Designing a nanobody against a Lacinutrix GIN domain protein

The target is the auto-transporter adhesin head GIN domain-containing protein from Lacinutrix, possibly just one domain of it: MLKQSAYRDSVKQNINLIKMMDSVQMNVLKSNQVMSVFSKSKTVRIEIYDGGQLDGDRITLKANDKTLLTNFETKAEPKVVNLELNAKKTALVLTANNVGTMSTNTAVIEIFVDGQKIRALTNLKTNESTQVDLYLK

The starting nanobody, numbered sequentially along its chain, is: QVQLVESGGGLVQAGGSLRLSCAASGSISSSLFMGWYRQAPGKQRELVATIFSNGIIDYADSVKGRFTISRDNAKNTVYLQMNSLKPEDTAVYYCRHIVKESGDLYDYWGQGTQVTVSS

Structure prediction before any mutation:
Amino acid sequence: MLKQSAYRDSVKQNINLIKMMDSVQMNVLKSNQVMSVFSKSKTVRIEIYDGGQLDGDRITLKANDKTLLTNFETKAEPKVVNLELNAKKTALVLTANNVGTMSTNTAVIEIFVDGQKIRALTNLKTNESTQVDLYLK
Amino acid sequence: QVQLVESGGGLVQAGGSLRLSCAASGSISSSLFMGWYRQAPGKQRELVATIFSNGIIDYADSVKGRFTISRDNAKNTVYLQMNSLKPEDTAVYYCRHIVKESGDLYDYWGQGTQVTVSS
């Protein structure tokens, strides 16, 4: 059972509005944390790349019940996934399939939405997941 | 604990150059992510430039071609070479390091250094 402070951290991490300027934010997204992203567009571009040393980290990416990437090895070159939002809420779940030579799997997920770029650095143990909720406005 | 020490800020005339540096102290672990952010009076903090441990670099559109980010991994130090400075570059510049230690990520920010570009 999660302690009260850990639960609060999980609930508090929300990004409701991205500035229209040229800024690029980098968020740290821990295991079991959820980040909220709002989109006016039905089409969202997702890029995933390695967030640390290239040591064979593999991830699985799902959008609700649909698997977008299965056991995919992250590399420095971004992997592009274009997603069409067909529901008001899409749960984008990233799961670490392994860890590298150290202790955790690190990846960067970039979400291009409404002319903005949202970046998150993930840090997960094997079979841990983190989540981005995509809300279609 | 990692402490960030920023230097290189100051007053410069438009068209001039400055070099910022930010060293992370006391850590045996290398930073995964280093970045420069800035905040002008009355505005929100914005990203300027970032560099990942794997060499991936990103710049805000407003500074592309004028600013260059680089790093010295042996010293856990990140640099920002700022050329062709404009008055709109006036801001407090903040260094950020994300460090992986014992399986956890630690997100560190520097205290900021003032850059003032006079016309």

All structures and binding effects described here are computed, and none is measured.

1. What does D58Y + G103F do to the starting nanobody, the incumbent or best design so far? Binder D58, in CDR2, forms salt bridges with target K117 and R119 while lying near the like-charged E110, and the backbone of G103, in CDR3, hydrogen-bonds to target N123. Predicted binding is greatly reduced, and no reliable pose emerges. Tyrosine cannot supply the charge that the basic pair probably needs, though the bulky phenylalanine may also contribute.

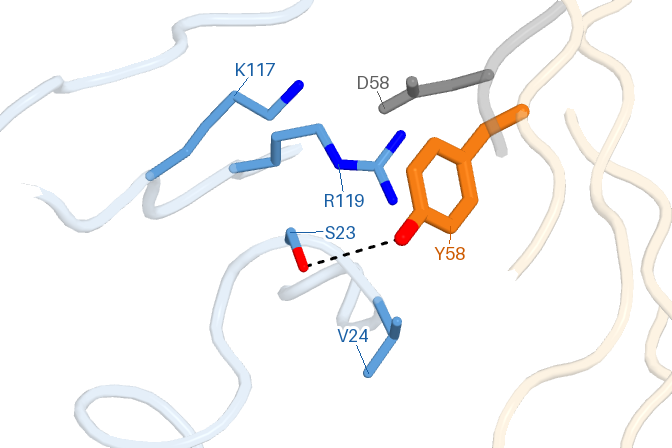
D58Y near target K117 and R119, with the old side chain in gray, the new one in orange and target residues in blue. The close-ups each come from a single predicted structure, whose polar contacts are dashed; the description keeps to bonds found in a majority of the models.

2. How does T50S + I98R fare? Binder T50, in CDR2, hydrogen-bonds to target R119, and I98, in CDR3, rests against target L121. The variant is a poorer predicted binder, and its position on the target is uncertain. Serine keeps a hydroxyl, so the likelier problem is a charged arginine facing a hydrophobic leucine.

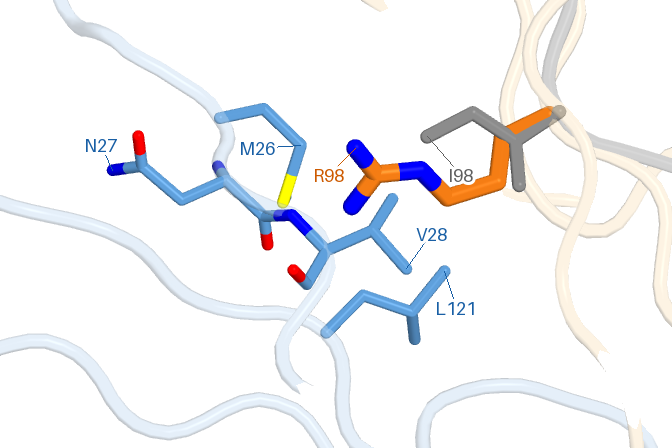
I98R overlaid on the incumbent's pose, with target M26, V28 and L121.

3. What follows from F33T + N54I? Binder F33, in CDR1, lies against target M26, and N54, in CDR2, hydrogen-bonds to the backbone of target D50. The pair is predicted to be damaging, and the model cannot place the variant with confidence. Threonine offers methionine less nonpolar surface and isoleucine has no side-chain hydrogen-bonding group, so either could be responsible.

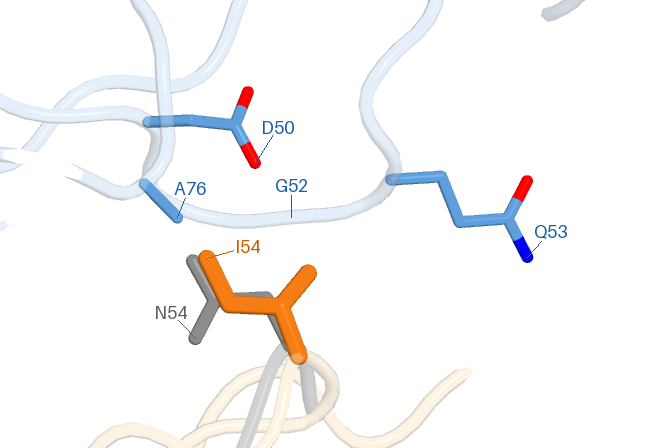
N54I overlaid on the incumbent's pose, with target D50, G52 and A76.

4. Consider F33I + I56K + K100Q: what happens to the interface? Binder F33 touches target M26, I56 in CDR2 touches target Y49, and K100 in CDR3 lies along target T104 and T106, hydrogen-bonding to the side chain and backbone of T104. The modelled interface deteriorates. I33 reaches target M26 and L121, K56 still meets Y49, and Q100 hydrogen-bonds to T104 and N123. However, the pose shifts and binder T50 and F52 both lose target R119, which may outweigh the new contacts.

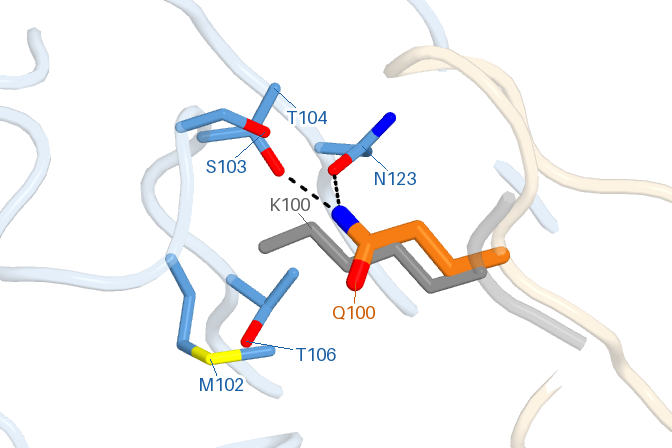
K100Q with target T104, T106 and N123.

5. What is the effect of T50F + G103V + L105T? Binder T50 hydrogen-bonds to target R119, the G103 backbone bonds to target N123, and L105 in CDR3 contacts target V28, L121 and N123. Predicted binding is improved, and this variant becomes the incumbent. F50 lies against target M26 and R119, V103 against T104 and K125, and T105 against V28 and N123. As the pose shifts, binder L32 gains target L121 and N54 gains G51, while F52 loses R119. Added nonpolar contact at 50 and 103 plausibly helps, although no single replacement can take the credit.

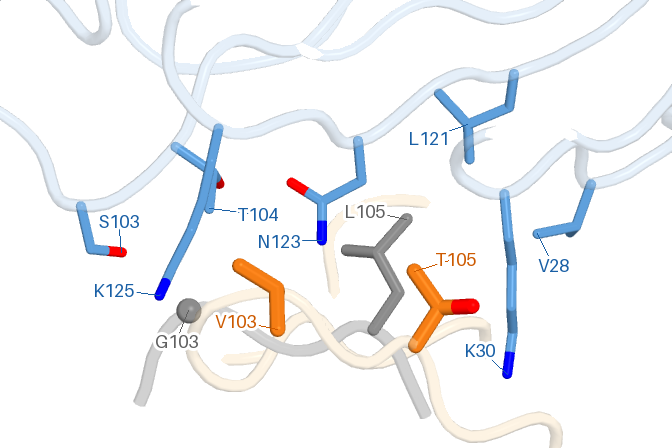
L105T and G103V with target V28, T104, L121, N123 and K125.

6. How does F52E + D107S compare with the incumbent? Binder F52, in CDR2, nestles among target M26, Y49, G51 and V108, whereas D107, in CDR3, has no lasting contact with the target. This is a far poorer predicted binder, with no dependable pose. The probable cause is the exchange of an aromatic ring for a carboxylate in largely nonpolar surroundings.

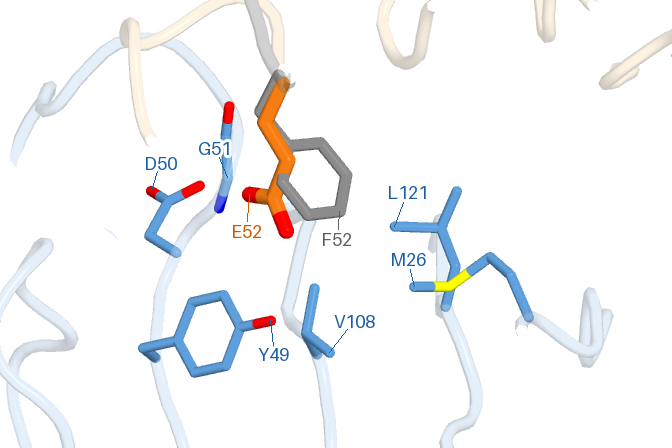
F52E overlaid on the incumbent's pose, with target M26, Y49, G51 and V108.

7. What comes of F52H + I98V + S102P? Binder F52 occupies that same site, I98 touches target V28 and L121, and the backbone of S102 in CDR3 hydrogen-bonds to target T104 and N123. Predicted binding is sharply reduced, and the docking is unresolved. Each replacement has a plausible cost: histidine is more polar than phenylalanine, valine is shorter than isoleucine, and proline restricts the loop and lacks a backbone NH.

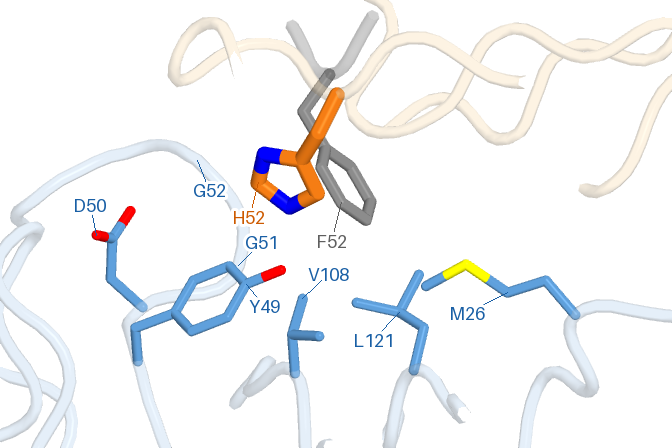
F52H with target M26, Y49, G51 and V108.

8. Where does I56W + D58S + V103I lead? Binder I56 sits against target Y49 and A76, D58 pairs with target K117 and R119, and V103 contacts target T104 and K125. The modelled interface deteriorates severely, leaving no trustworthy arrangement of the chains. Serine gives up the salt bridges and tryptophan may be too large for its site, both likelier explanations than the modest growth at 103.

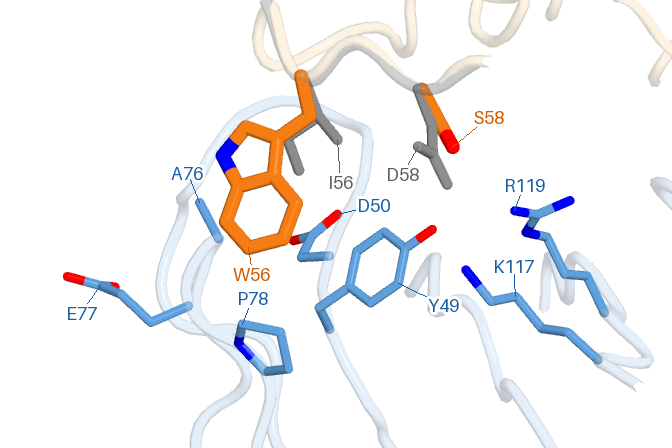
I56W and D58S overlaid on the incumbent's pose, with target Y49, A76, K117 and R119.

9. What about N54R + D58Y + I98F? Binder N54 hydrogen-bonds to the target backbone at D50, G51 and G52, D58 pairs with target K117 and R119, and I98 touches target V28 and L121. The combination is predicted to be damaging. The nanobody adopts a different pose, with R54 against target Y49 and P78, Y58 against S23, and F98 against L17. These contacts apparently fail to make up for the hydrogen bonds and salt bridges given up.

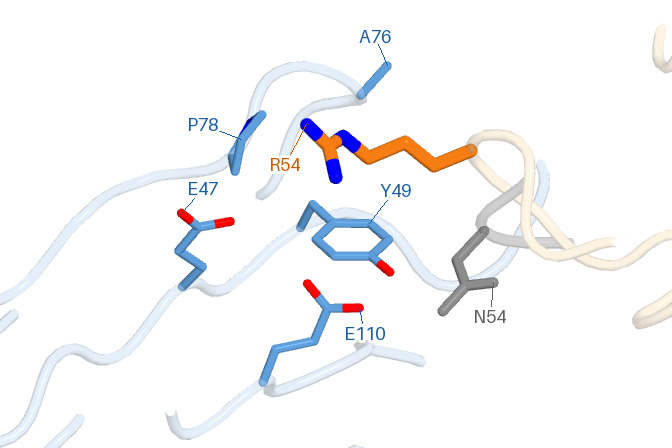
N54R with target Y49 and P78, the old binder overlaid on the new pose.

10. How does the design respond to F33G + D58N? Binder F33 covers target M26, and D58 makes its salt bridges to target K117 and R119. Predicted binding is heavily reduced, and no pose is convincing. Asparagine has aspartate's shape without its charge, which again suggests that the charge matters, but glycine also strips away the whole ring at 33.

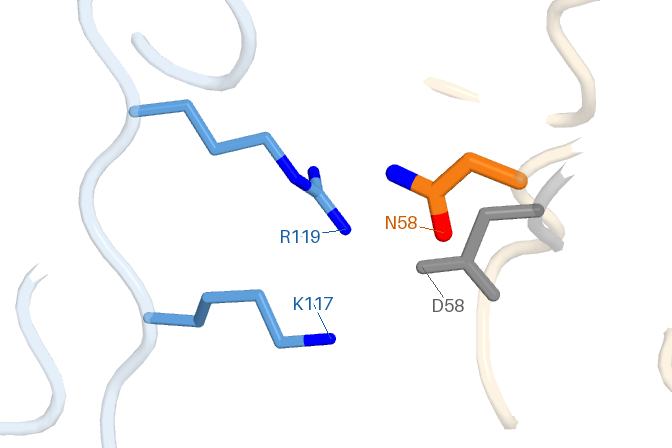
D58N overlaid on the incumbent's pose, with target K117 and R119.

11. What does F33I + K100Q + V103D bring? Binder F33 contacts target M26, K100 hydrogen-bonds to target T104 and lies along T104, T106 and N123, and V103 meets target T104 and K125. The result is a poorer predicted binder. I33 keeps M26, Q100 keeps T106 and N123 but loses T104, and D103 only grazes K125. Binder D104 gains a salt bridge to target K30, and T105 trades packing for a hydrogen bond with target N123, while I98 loses target L121. The weakened hold on target T104 and L121 probably costs more than the polar gains return.

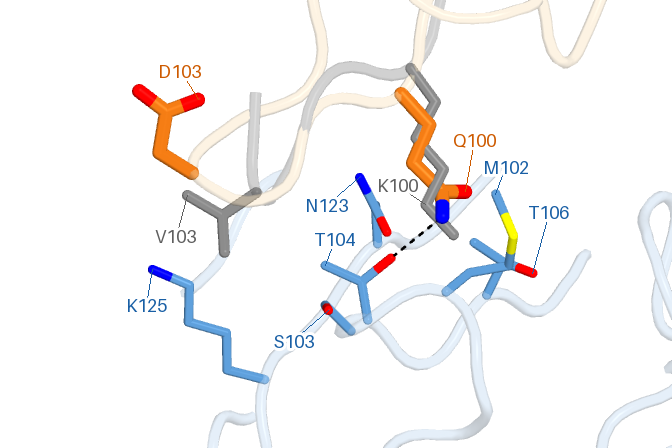
K100Q and V103D with target T104, T106, N123 and K125.

12. What happens with I98D + D104T? Binder I98 leans on target V28 and L121, and binder D104, in CDR3, just brushes target N123. The pair is predicted to be highly damaging, and the model settles on no clear pose. Since D104 contributes little contact, the main suspect is the new negative charge against hydrophobic side chains at 98.

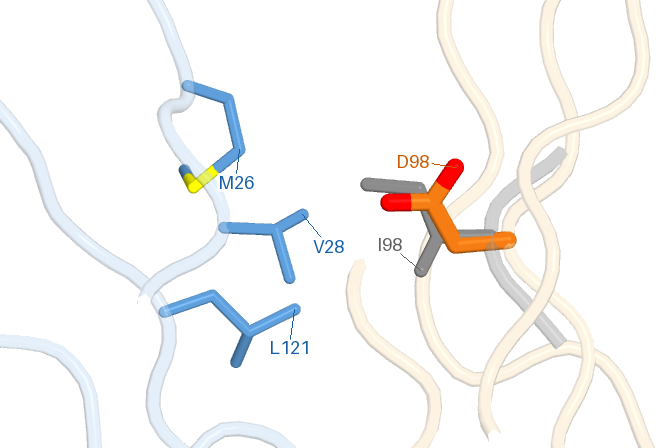
I98D overlaid on the incumbent's pose, with target M26, V28 and L121.

13. How does L32Y + I98F turn out? Binder L32, in CDR1, and I98 both touch target L121, and I98 also reaches V28. The modelled interface deteriorates markedly, and the binding position becomes uncertain. Two aromatic rings may crowd a surface that suits smaller aliphatic side chains.

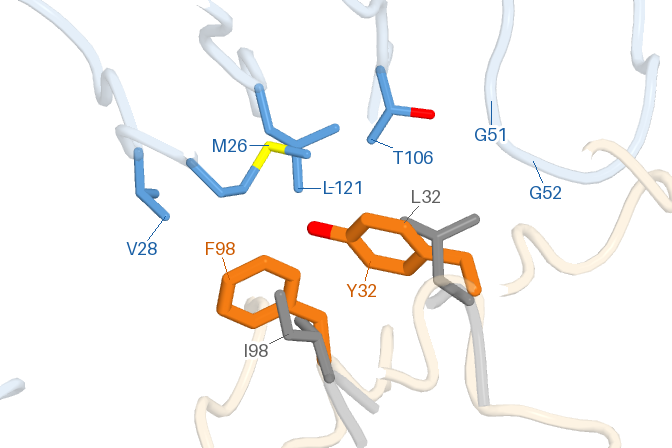
L32Y and I98F with target M26, V28 and L121.

14. What changes with F50L + S102D? Binder F50 rests on target M26 and R119, and the S102 backbone hydrogen-bonds to target T104 and N123. The pair is predicted to be advantageous and is carried forward as the new incumbent. L50 keeps only R119, while D102 hydrogen-bonds to target S103 and retains the backbone bond to N123. Because position 50 loses contact, the aspartate is the likelier source of the gain, though it is not tested alone.

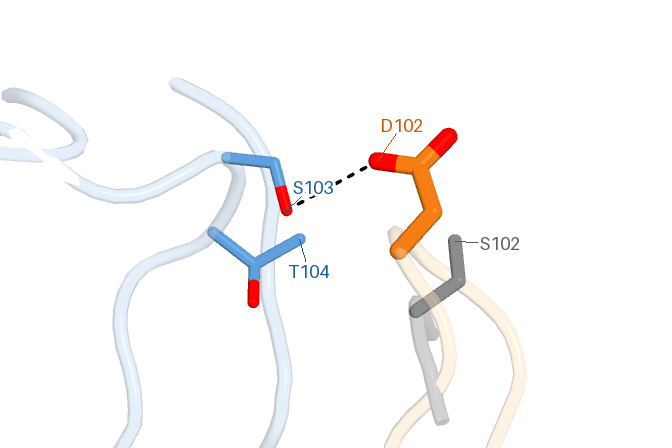
S102D with target S103 and T104.

15. What is the result of V103G + T105L? Binder V103 contacts target T104 and K125, and T105 touches target V28 and hydrogen-bonds to N123. Predicted binding is essentially unchanged, so the incumbent stays. G103 makes a backbone bond to target N123, L105 lies against L121 and N123, and K100 gains a bond to the T104 backbone. Meanwhile binder I98 loses target V28, K100 loses N123, and D102 loses S103. The gains and losses seem to cancel.

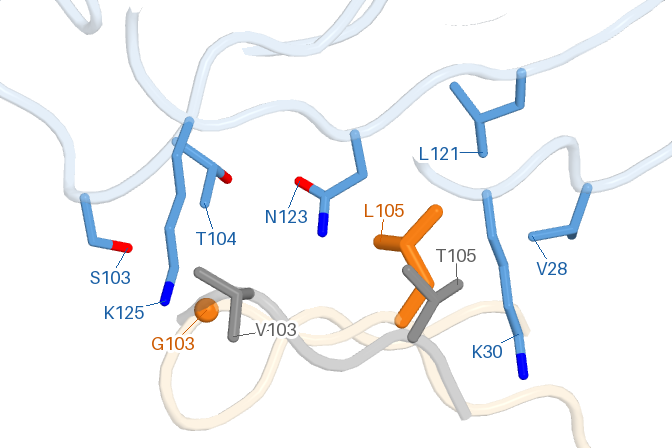
T105L and V103G with target V28, T104, L121, N123 and K125.

16. How does L50F + K100Q + V103G perform? Binder L50 touches target R119, K100 hydrogen-bonds to target T104 and lies along T106 and N123, and V103 meets target T104 and K125. Predicted binding is reduced. F50 contacts only R119, Q100 keeps T106 but bonds to N123 instead of T104, and G103 scarcely reaches the target. Binder D102 also loses its bonds to target S103 and N123. A looser CDR3 is the likely cause, despite binder D58 moving clear of target E110.

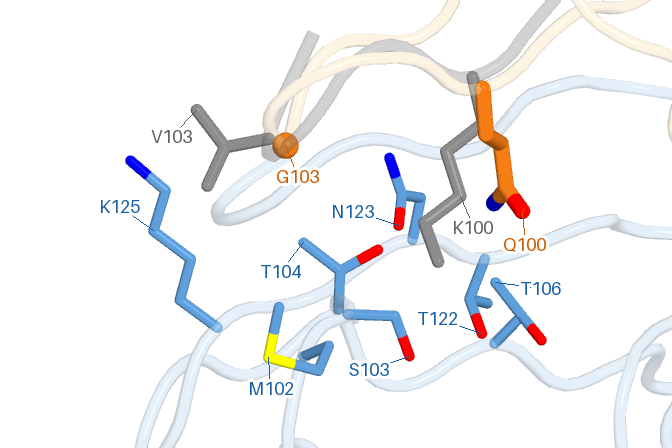
K100Q and V103G with target S103, T104, T106, N123 and K125.

17. What does L50F + D104E + T105L do? Binder L50 touches target R119, D104 brushes target N123, and T105 contacts target V28 and hydrogen-bonds to N123. The modelled interface improves, and the variant takes over as incumbent. F50 spans target M26 and R119, L105 covers L121 and N123, and E104 remains marginal. Binder K100 gains a bond to the target T104 backbone but loses N123, I98 loses V28, and D102 now bonds to S103 through backbone. Broader hydrophobic contact may explain the gain, but L50F and T105L each appear earlier without an improvement, so context probably matters, including the retained K100 and V103.

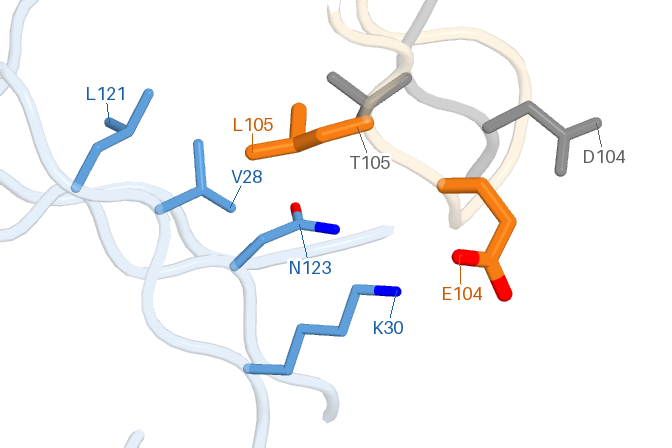
T105L and D104E with target V28, K30, L121 and N123.

This last variant is the best overall, a far better predicted binder than the start, with a confidently modelled interface. Its net replacements are T50F + S102D + G103V + D104E, giving: QVQLVESGGGLVQAGGSLRLSCAASGSISSSLFMGWYRQAPGKQRELVAFIFSNGIIDYADSVKGRFTISRDNAKNTVYLQMNSLKPEDTAVYYCRHIVKEDVELYDYWGQGTQVTVSS

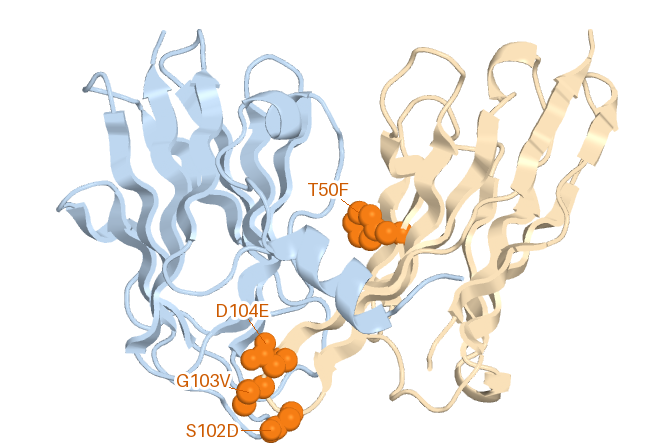
The final complex, with the target in pale blue, the binder in pale orange and side chains that differ from the start as orange spheres.

The predictions favor a hydrophobic center on this target. Binder F33, F50 and F52 gather around target M26, with F52 also reaching Y49 and V108, and F50 reaching R119, where leucine also serves. Aliphatic side chains at binder 32, 98 and 105 cover target L121, although threonine is workable at 105. Binder I56 meets target Y49 and A76, and framework Y37 and L47 lie along target V24 and Q25.

Around that center, the predictions favor specific polar partners: aspartate at binder 58 for target K117 and R119, asparagine at 54 for the target backbone from D50 to G52, R96 for the M26 backbone, and lysine at 100 for target T104 and T106. Aspartate at binder 102 and valine at 103 suit the edge formed by target S103, T104, N123 and K125. The contacts offer no clear role for binder E104.

Every variant combines replacements, so individual preferences remain inferences. With that limit, the predictions argue against removing the charge at binder 58, putting polar residues at 52, placing charged or aromatic residues at 98, shrinking F33, replacing N54 or I56, or exchanging K100 for glutamine.